# Substitutions in a minibinder against a Mop domain-containing protein

The target is a Mop domain-containing protein from Oxalobacteraceae.

Target sequence: MNQLPGQIVTIDSHGSIALVDAIVAGQRFTAMLIGAGEEVAAWEPGMDVTLLFKEVEVSLAKNLMGQISLRNRIACTVTSIEHGRLMSRVMMDFQGYRIASVITTRSAQALAIAPGVSVEALIKANEMTVVPAP

Starting binder sequence: GFSEELRSRRRFYEKYKKQAQNLIKEFREGSEDSGDQLLSMIKKHLDDMIEFLQYLQANRGKLNGDDLKLLKRVKKETEEVQADYDELVKLNQ

Backbone model:
Amino acid sequence: MNQLPGQIVTIDSHGSIALVDAIVAGQRFTAMLIGAGEEVAAWEPGMDVTLLFKEVEVSLAKNLMGQISLRNRIACTVTSIEHGRLMSRVMMDFQGYRIASVITTRSAQALAIAPGVSVEALIKANEMTVVPAP
Amino acid sequence: GFSEELRSRRRFYEKYKKQAQNLIKEFREGSEDSGDQLLSMIKKHLDDMIEFLQYLQANRGKLNGDDLKLLKRVKKETEEVQADYDELVKLNQ
């Protein structure tokens, strides 16, 4: 489970959906919270939060050209990789923060993932959630 | 370590359980969102609850007494949300 400390910038709510933007080390992250209306109603810009997202929901891209609908495109540097038979766990640095991704070993090999490689971490907004900071 | 991973996954579970319950309530009380849309959202959260239940079951040998109480609670709550979801699927047909 990835955890990043952030600060809310905007909240945009309609129906059962709230879009929460937060800043982590100058990078804007977007989370789509579904069914969180009561919780989010008490939140405001400037509030300290923790961003939570699963390692298996972090996709990796290398030299991706053009635009993509995933809202979170995060420049990272690979720090280490642990290969399993079918799945590989990739450890990355994002401006001093640790982000992990679990992808297939075939994908890790096809992208030539290794320590020092530059990648983008891709996280869909609805696979990211936000909780108040401790 | 295992304890930190468990606590992190638990935070995720508790949040999505509450959100699933809110969406179920919205369906029953009437919502601007379509029934199909609400069911899709509930199913997403239910799948996340099931994932945590499976994580706890797969790691049963590492669970302490409080964690075993948590496993029992998570199983019950997940079954309740599943039953609610199944009922709403029938009502939406």

All structures and binding effects described here are predicted by computation, not measured.

## The binder's first helix and the loop after it

Q: Step 1 changes the binder's Arg11 to Leu, in the first helix, and Asp33 to Asn, in the loop. The starting design, our baseline, has no reliably modelled position on the target, so neither residue has known contacts. Would the pair disrupt binding?

A: No, predicted binding looks undisturbed. The variant cannot be placed reliably either, and neither substitution is kept.

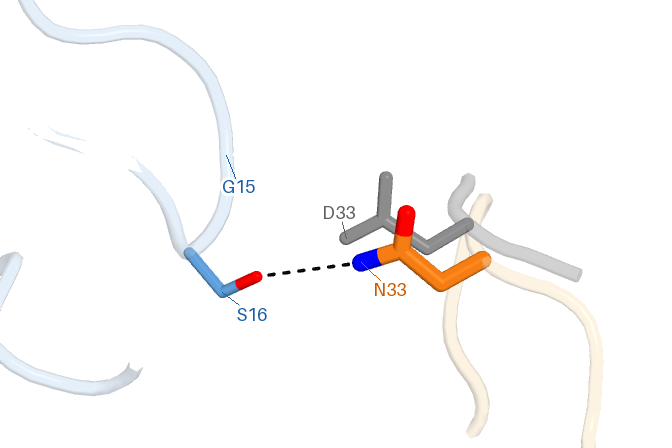
Binder Asp33 to Asn is shown near target Gly15 and Ser16, with the old side chain gray, the new one orange and target residues blue. Throughout, dashed lines are the polar contacts of just the one model drawn; the description keeps to bonds found in a majority of the models.

Q: Step 2 changes Ser8 to Tyr in the binder's first helix, again with no contacts to go on. Does this leave affinity intact?

A: Yes, predicted affinity is about the same. The added aromatic ring does not settle the binder on the target, and Ser8 stays.

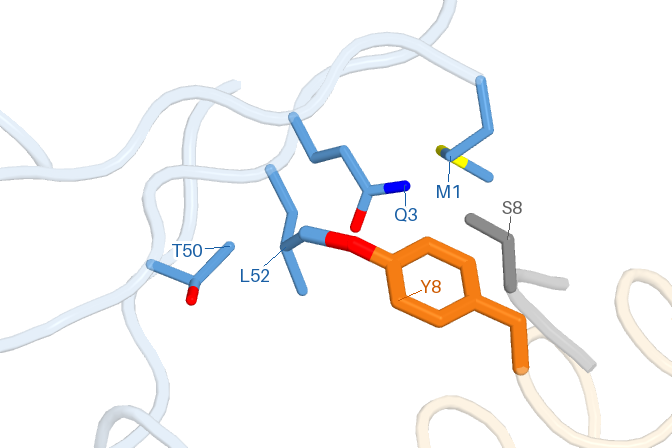
Binder Ser8 to Tyr is shown with target Met1, Gln3, Thr50 and Leu52.

Q: Step 3 changes the binder's Glu5 to Trp, early in the same helix, where its partners are unknown. Would swapping the baseline for this variant improve our design?

A: No, it is a predicted setback, and Glu5 stays. Without a trustworthy model of either complex, contacts cannot explain why.

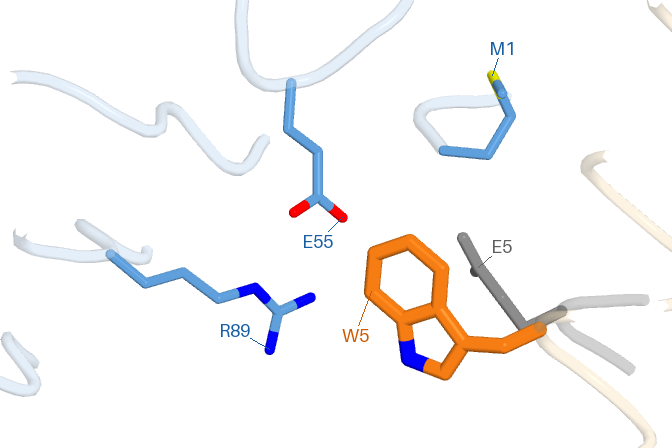
Binder Glu5 to Trp is shown with target Met1, Glu55 and Arg89.

Q: Say step 4 changes Gln19 to Asn, at another first-helix binder position without assigned contacts. Gain, loss, or no real change in binding?

A: A predicted loss, so Gln19 stays. Asn keeps the amide on a side chain one carbon shorter, so reach may matter, though there is no dependable structure to confirm it.

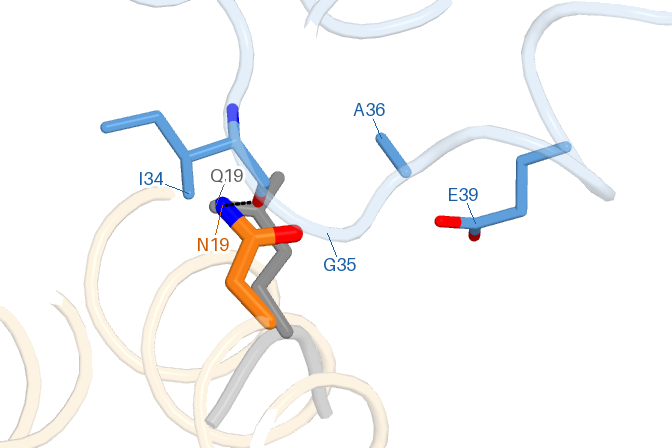
Binder Gln19 to Asn is shown with target Ile34, Gly35, Ala36 and Glu39.

Q: Step 5 changes Asp33 to Tyr in the binder's loop, where Asp has no established partner. How does the variant compare with the baseline?

A: It is predicted to bind far better and becomes the baseline. The binder now takes a defined position, with Tyr33 resting against target Ile17. The ring probably covers this hydrophobic side chain in a way that small, polar Asp cannot.

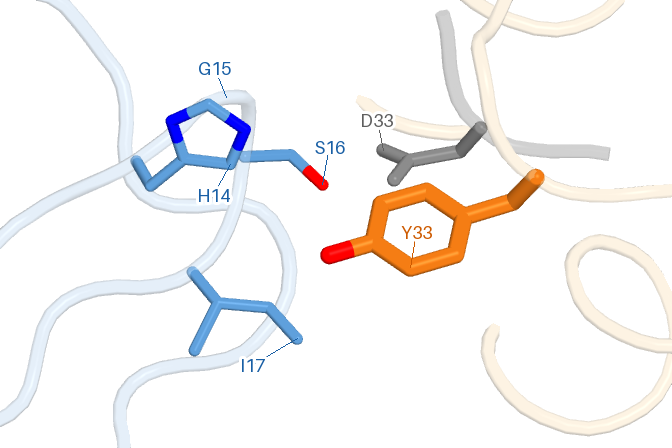
Binder Asp33 to Tyr is shown with target His14, Gly15, Ser16 and Ile17.

Q: Step 6 changes the binder's Gln19 to His. In the baseline, Gln19 lies against target Ile34 and Gly35. What is the predicted effect on binding?

A: Negligible. His19 hydrogen-bonds to the target's Glu39 and Ile34 backbone, and touches Gly35 and Ala36. Meanwhile, binder Lys15 loses its packing against target Thr129, as does binder Leu23 against target Ile34. The gains and losses may cancel, and Gln19 stays.

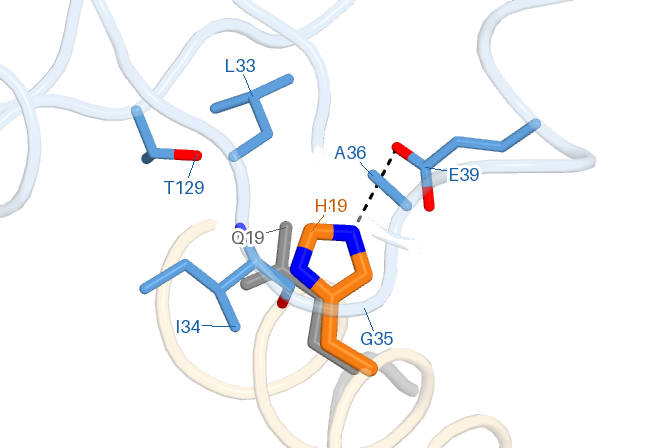
Binder Gln19 to His is shown with target Ile34, Gly35, Ala36, Glu39 and Thr129.

Q: Step 7 changes the binder's Tyr33 to Ser, removing the ring that meets target Ile17. Would this disrupt binding?

A: Yes, predicted binding is severely disrupted, and Tyr33 stays. The binder can no longer be placed with confidence, which suggests that the ring is an anchor in this baseline.

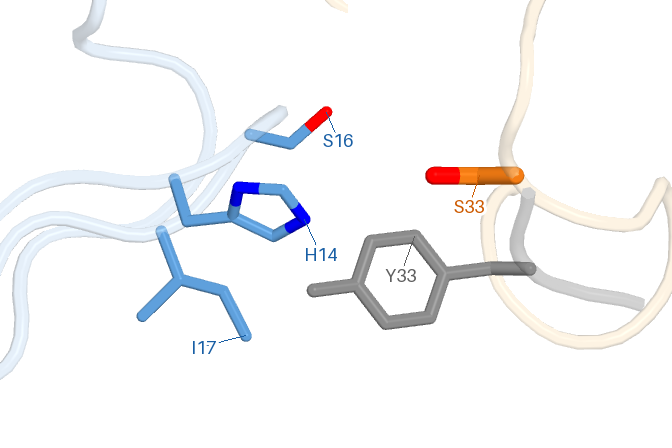
Binder Tyr33 to Ser is shown with target His14, Ser16 and Ile17.

Q: Step 8 changes the binder's Gln19 to Ile, where it meets target Ile34 and Gly35. Does affinity remain intact?

A: No, predicted affinity drops sharply, and Gln19 stays. The binder again loses its defined position. A branched, nonpolar side chain may be a poor match for this stretch of target backbone, which accommodates polar Gln and His.

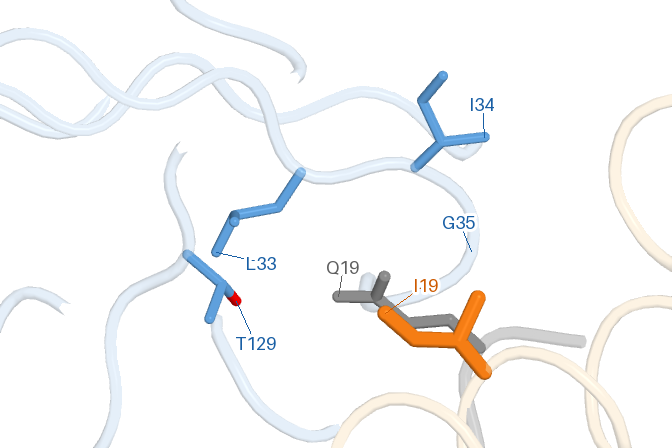
Binder Gln19 to Ile is shown with target Leu33, Ile34, Gly35 and Thr129.

## The helix faces along the target's strands

Q: Step 9 changes Lys15 to Ala in the binder's first helix. Lys15 forms a salt bridge with target Glu39, lies against Thr129 and hydrogen-bonds to the Val130 backbone. Would adopting this variant improve our design?

A: Yes, the predicted improvement is large, and Ala15 is carried forward. It only grazes target Val131, but other binder residues gain contacts: Arg11 hydrogen-bonds to target Thr50, Gln19 meets target Ala36, and Asn22 hydrogen-bonds to target Glu39. The long lysine, despite its own interactions, may have kept the helix from seating well.

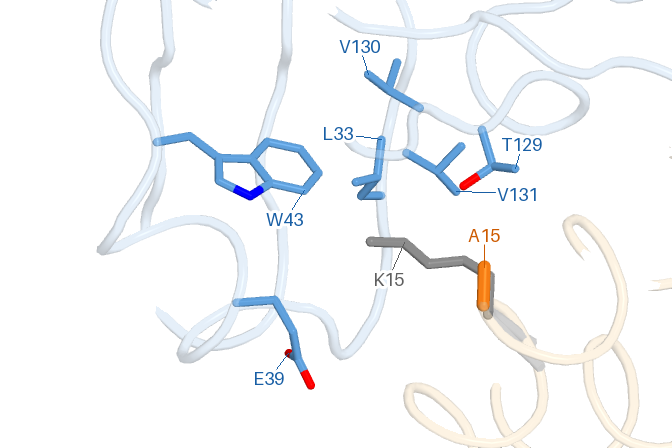
Binder Lys15 to Ala is shown with target Glu39, Thr129, Val130 and Val131.

Q: Say step 10 changes both Ser8 to Ala, in the binder's first helix, and Met41 to Trp, in its second. Ser8 touches target Met1, and Met41 touches target Ile34. Gain, loss, or no real change?

A: A predicted gain, and both join the baseline. Ala8 sits against target Met1 and Gln3, while Trp41 spans target Ile17 and Ile34. Binder Tyr33 picks up target Ser16, and binder Glu4 loses a hydrogen bond to target Gln3. The broad indole plausibly suits the two isoleucines, and Ala generally favors a helix, but their contributions cannot be separated.

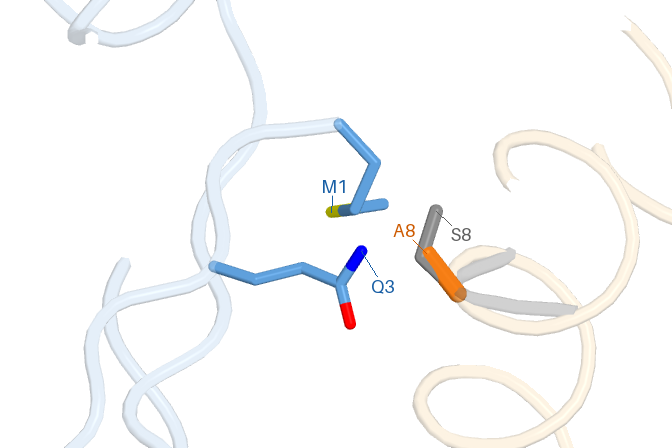
Binder Ser8 to Ala is shown with target Met1 and Gln3.

Q: Step 11 changes Tyr16 to Lys in the binder's first helix, where the ring leans on target Thr129. How does binding compare with the baseline?

A: It is predicted to be better, and Lys16 is kept. The lysine hydrogen-bonds to target Thr129, whose hydroxyl may be better served by a flexible donor than by a bulky ring.

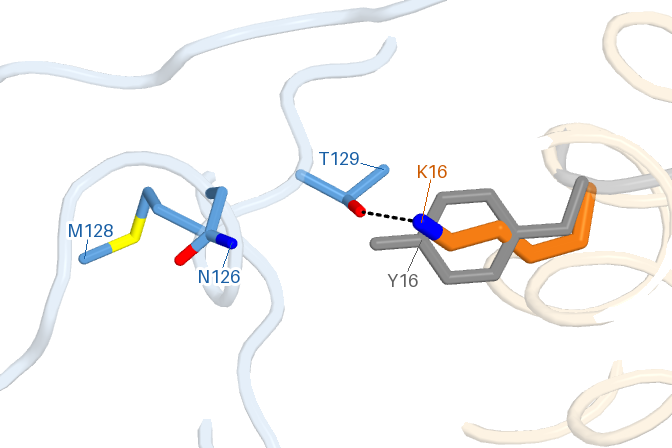
Binder Tyr16 to Lys is shown with target Asn126, Met128 and Thr129.

## Around the target's isoleucines and chain ends

Q: Step 12 changes Tyr33 to Leu in the binder's loop, where Tyr now rests on target Ser16. What verdict describes the predicted effect on binding?

A: Neutral. Leu33 makes only glancing contact with target Ser16, so the ring seems less important than before, perhaps because binder Trp41 now covers target Ile17. The baseline keeps Tyr33.

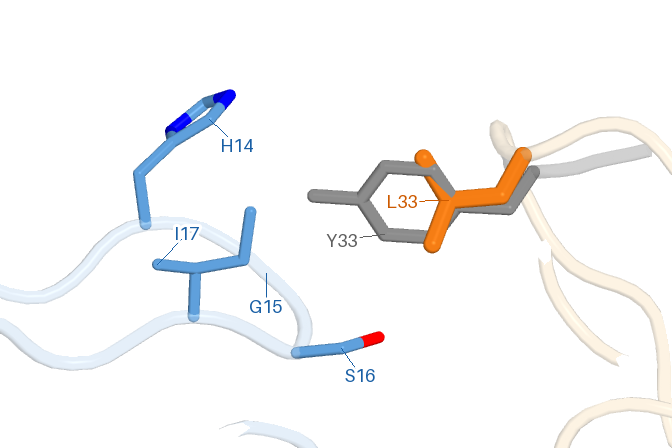
Binder Tyr33 to Leu is shown with target His14, Gly15, Ser16 and Ile17.

Q: Step 13 changes the binder's Glu5 to Gln. Glu5 lies against target Met1 and hydrogen-bonds to its backbone, but also sits near the like-charged target Glu55. Would the substitution disrupt binding?

A: No, modelled binding looks undisturbed, and Glu5 stays. Gln5 keeps both interactions with target Met1 and removes the pairing of negative charges, so that repulsion probably costs little.

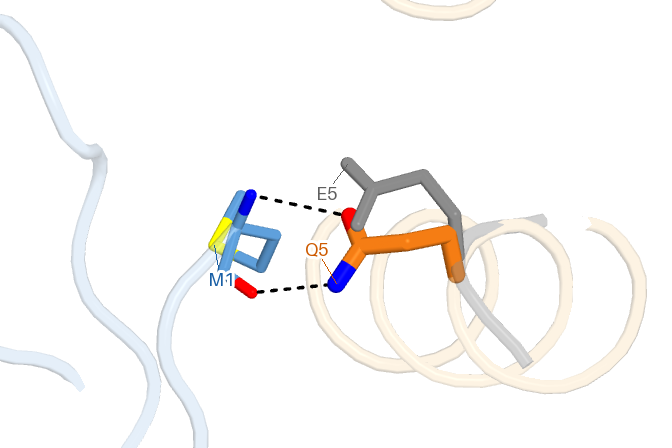
Binder Glu5 to Gln is shown with target Met1.

Q: Step 14 changes the binder's Gln19 to Ile and Trp41 to Tyr. Gln19 contacts target Gly35 and Ala36, and Trp41 contacts target Ile17 and Ile34. Does the pair leave affinity intact?

A: No, predicted affinity falls steeply, and neither is kept. Ile19 still meets the same target residues, but Tyr41 reaches only Ile34, and binder Leu23 loses its contact with that isoleucine. Thinner hydrophobic cover may contribute. However, Ile19 alone is very damaging in step 8, so the loss cannot be pinned on Tyr41.

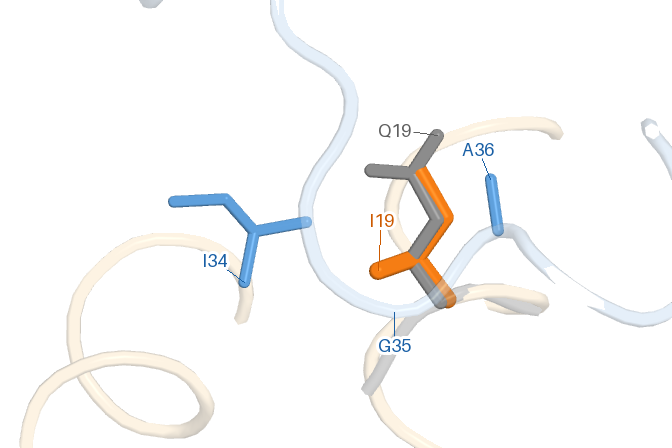
Binder Gln19 to Ile is shown with target Ile34, Gly35 and Ala36.

Q: Step 15 changes the binder's Arg11 to Phe and Tyr33 to Ser. Arg11 lies against target Thr50 and Pro134 and hydrogen-bonds to Thr50 and the Pro132 backbone, while Tyr33 touches target Ser16. Would trading the baseline for this variant improve our design?

A: No, it is predicted to be a lateral move, and the baseline stands. Phe11 retains only the contact with target Pro134. Ser33 just brushes target Ser16, which binder Trp41 now also touches. Given the large loss with Ser33 in step 7, the interface seems to have become less dependent on the loop, though compensation by Phe11 cannot be excluded.

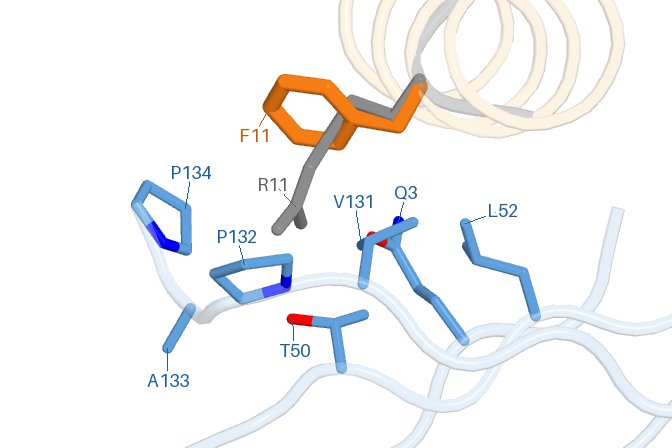
Binder Arg11 to Phe is shown with target Thr50, Leu52, Pro132 and Pro134.

Q: Say step 16 changes Lys44 to Asn in the binder's second helix, where Lys forms a salt bridge with target Glu127. Gain, loss, or no real change?

A: No real change is predicted, and Lys44 stays. Asn44 makes no lasting contact with the target. The salt bridge therefore seems to add little, as is common when water competes for the charged groups.

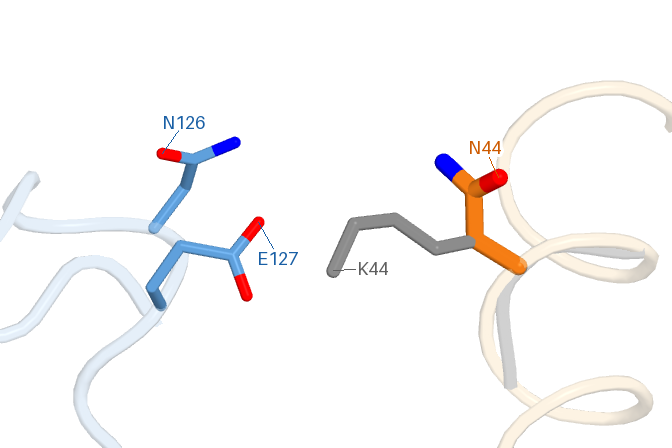
Binder Lys44 to Asn is shown with target Asn126 and Glu127.

## The whole interface

The best design overall is the baseline set in step 11, carrying Ser8 to Ala, Lys15 to Ala, Tyr16 to Lys, Asp33 to Tyr and Met41 to Trp. It is predicted to bind far better than the start, through a confidently modelled interface.

Final binder sequence: GFSEELRARRRFYEAKKKQAQNLIKEFREGSEYSGDQLLSWIKKHLDDMIEFLQYLQANRGKLNGDDLKLLKRVKKETEEVQADYDELVKLNQ

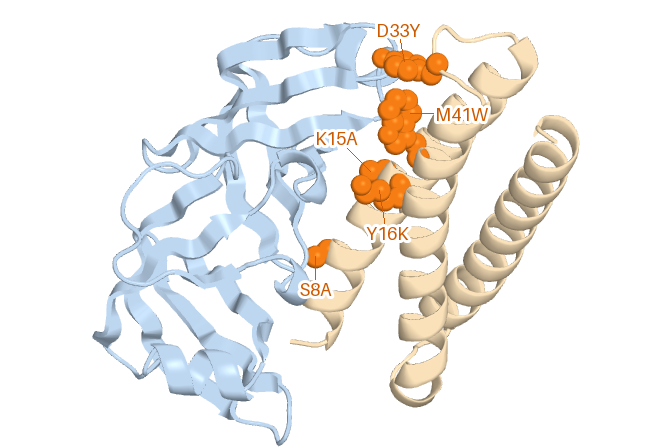
The final complex is shown with the target pale blue, the binder pale orange and the side chains that differ from the start as orange spheres.

The predictions favor a binder that covers the target's Ile17 and Ile34 with hydrophobic side chains. Binder Trp41 spans both, helped by Leu23 on Ile34, although its benefit is seen only together with Ala8. Tyr at binder position 33 matters greatly while it supplies the Ile17 contact, and appears more replaceable in designs that carry Trp41.

Along the binder's first helix, the predictions favor a small residue at 15, a flexible hydrogen-bond donor at 16 for target Thr129, and a polar side chain with enough reach, Gln or His, at 19 beside target Gly35. Binder Phe12 also lies against target Met1, Leu52, Lys54 and Thr129. Binder Lys18 pairs with target Glu39, and binder Asp48 and Glu51 with target Lys54, but no step tests these positions.

The charges at binder positions 5 and 44, and perhaps 11, appear dispensable. The predictions argue against Lys at 15, Ile at 19, and a small polar residue at 33 when nothing else covers target Ile17. They also disfavor Asn at 19 and Trp at 5, though both are tried only in a design without a reliable structure of the complex.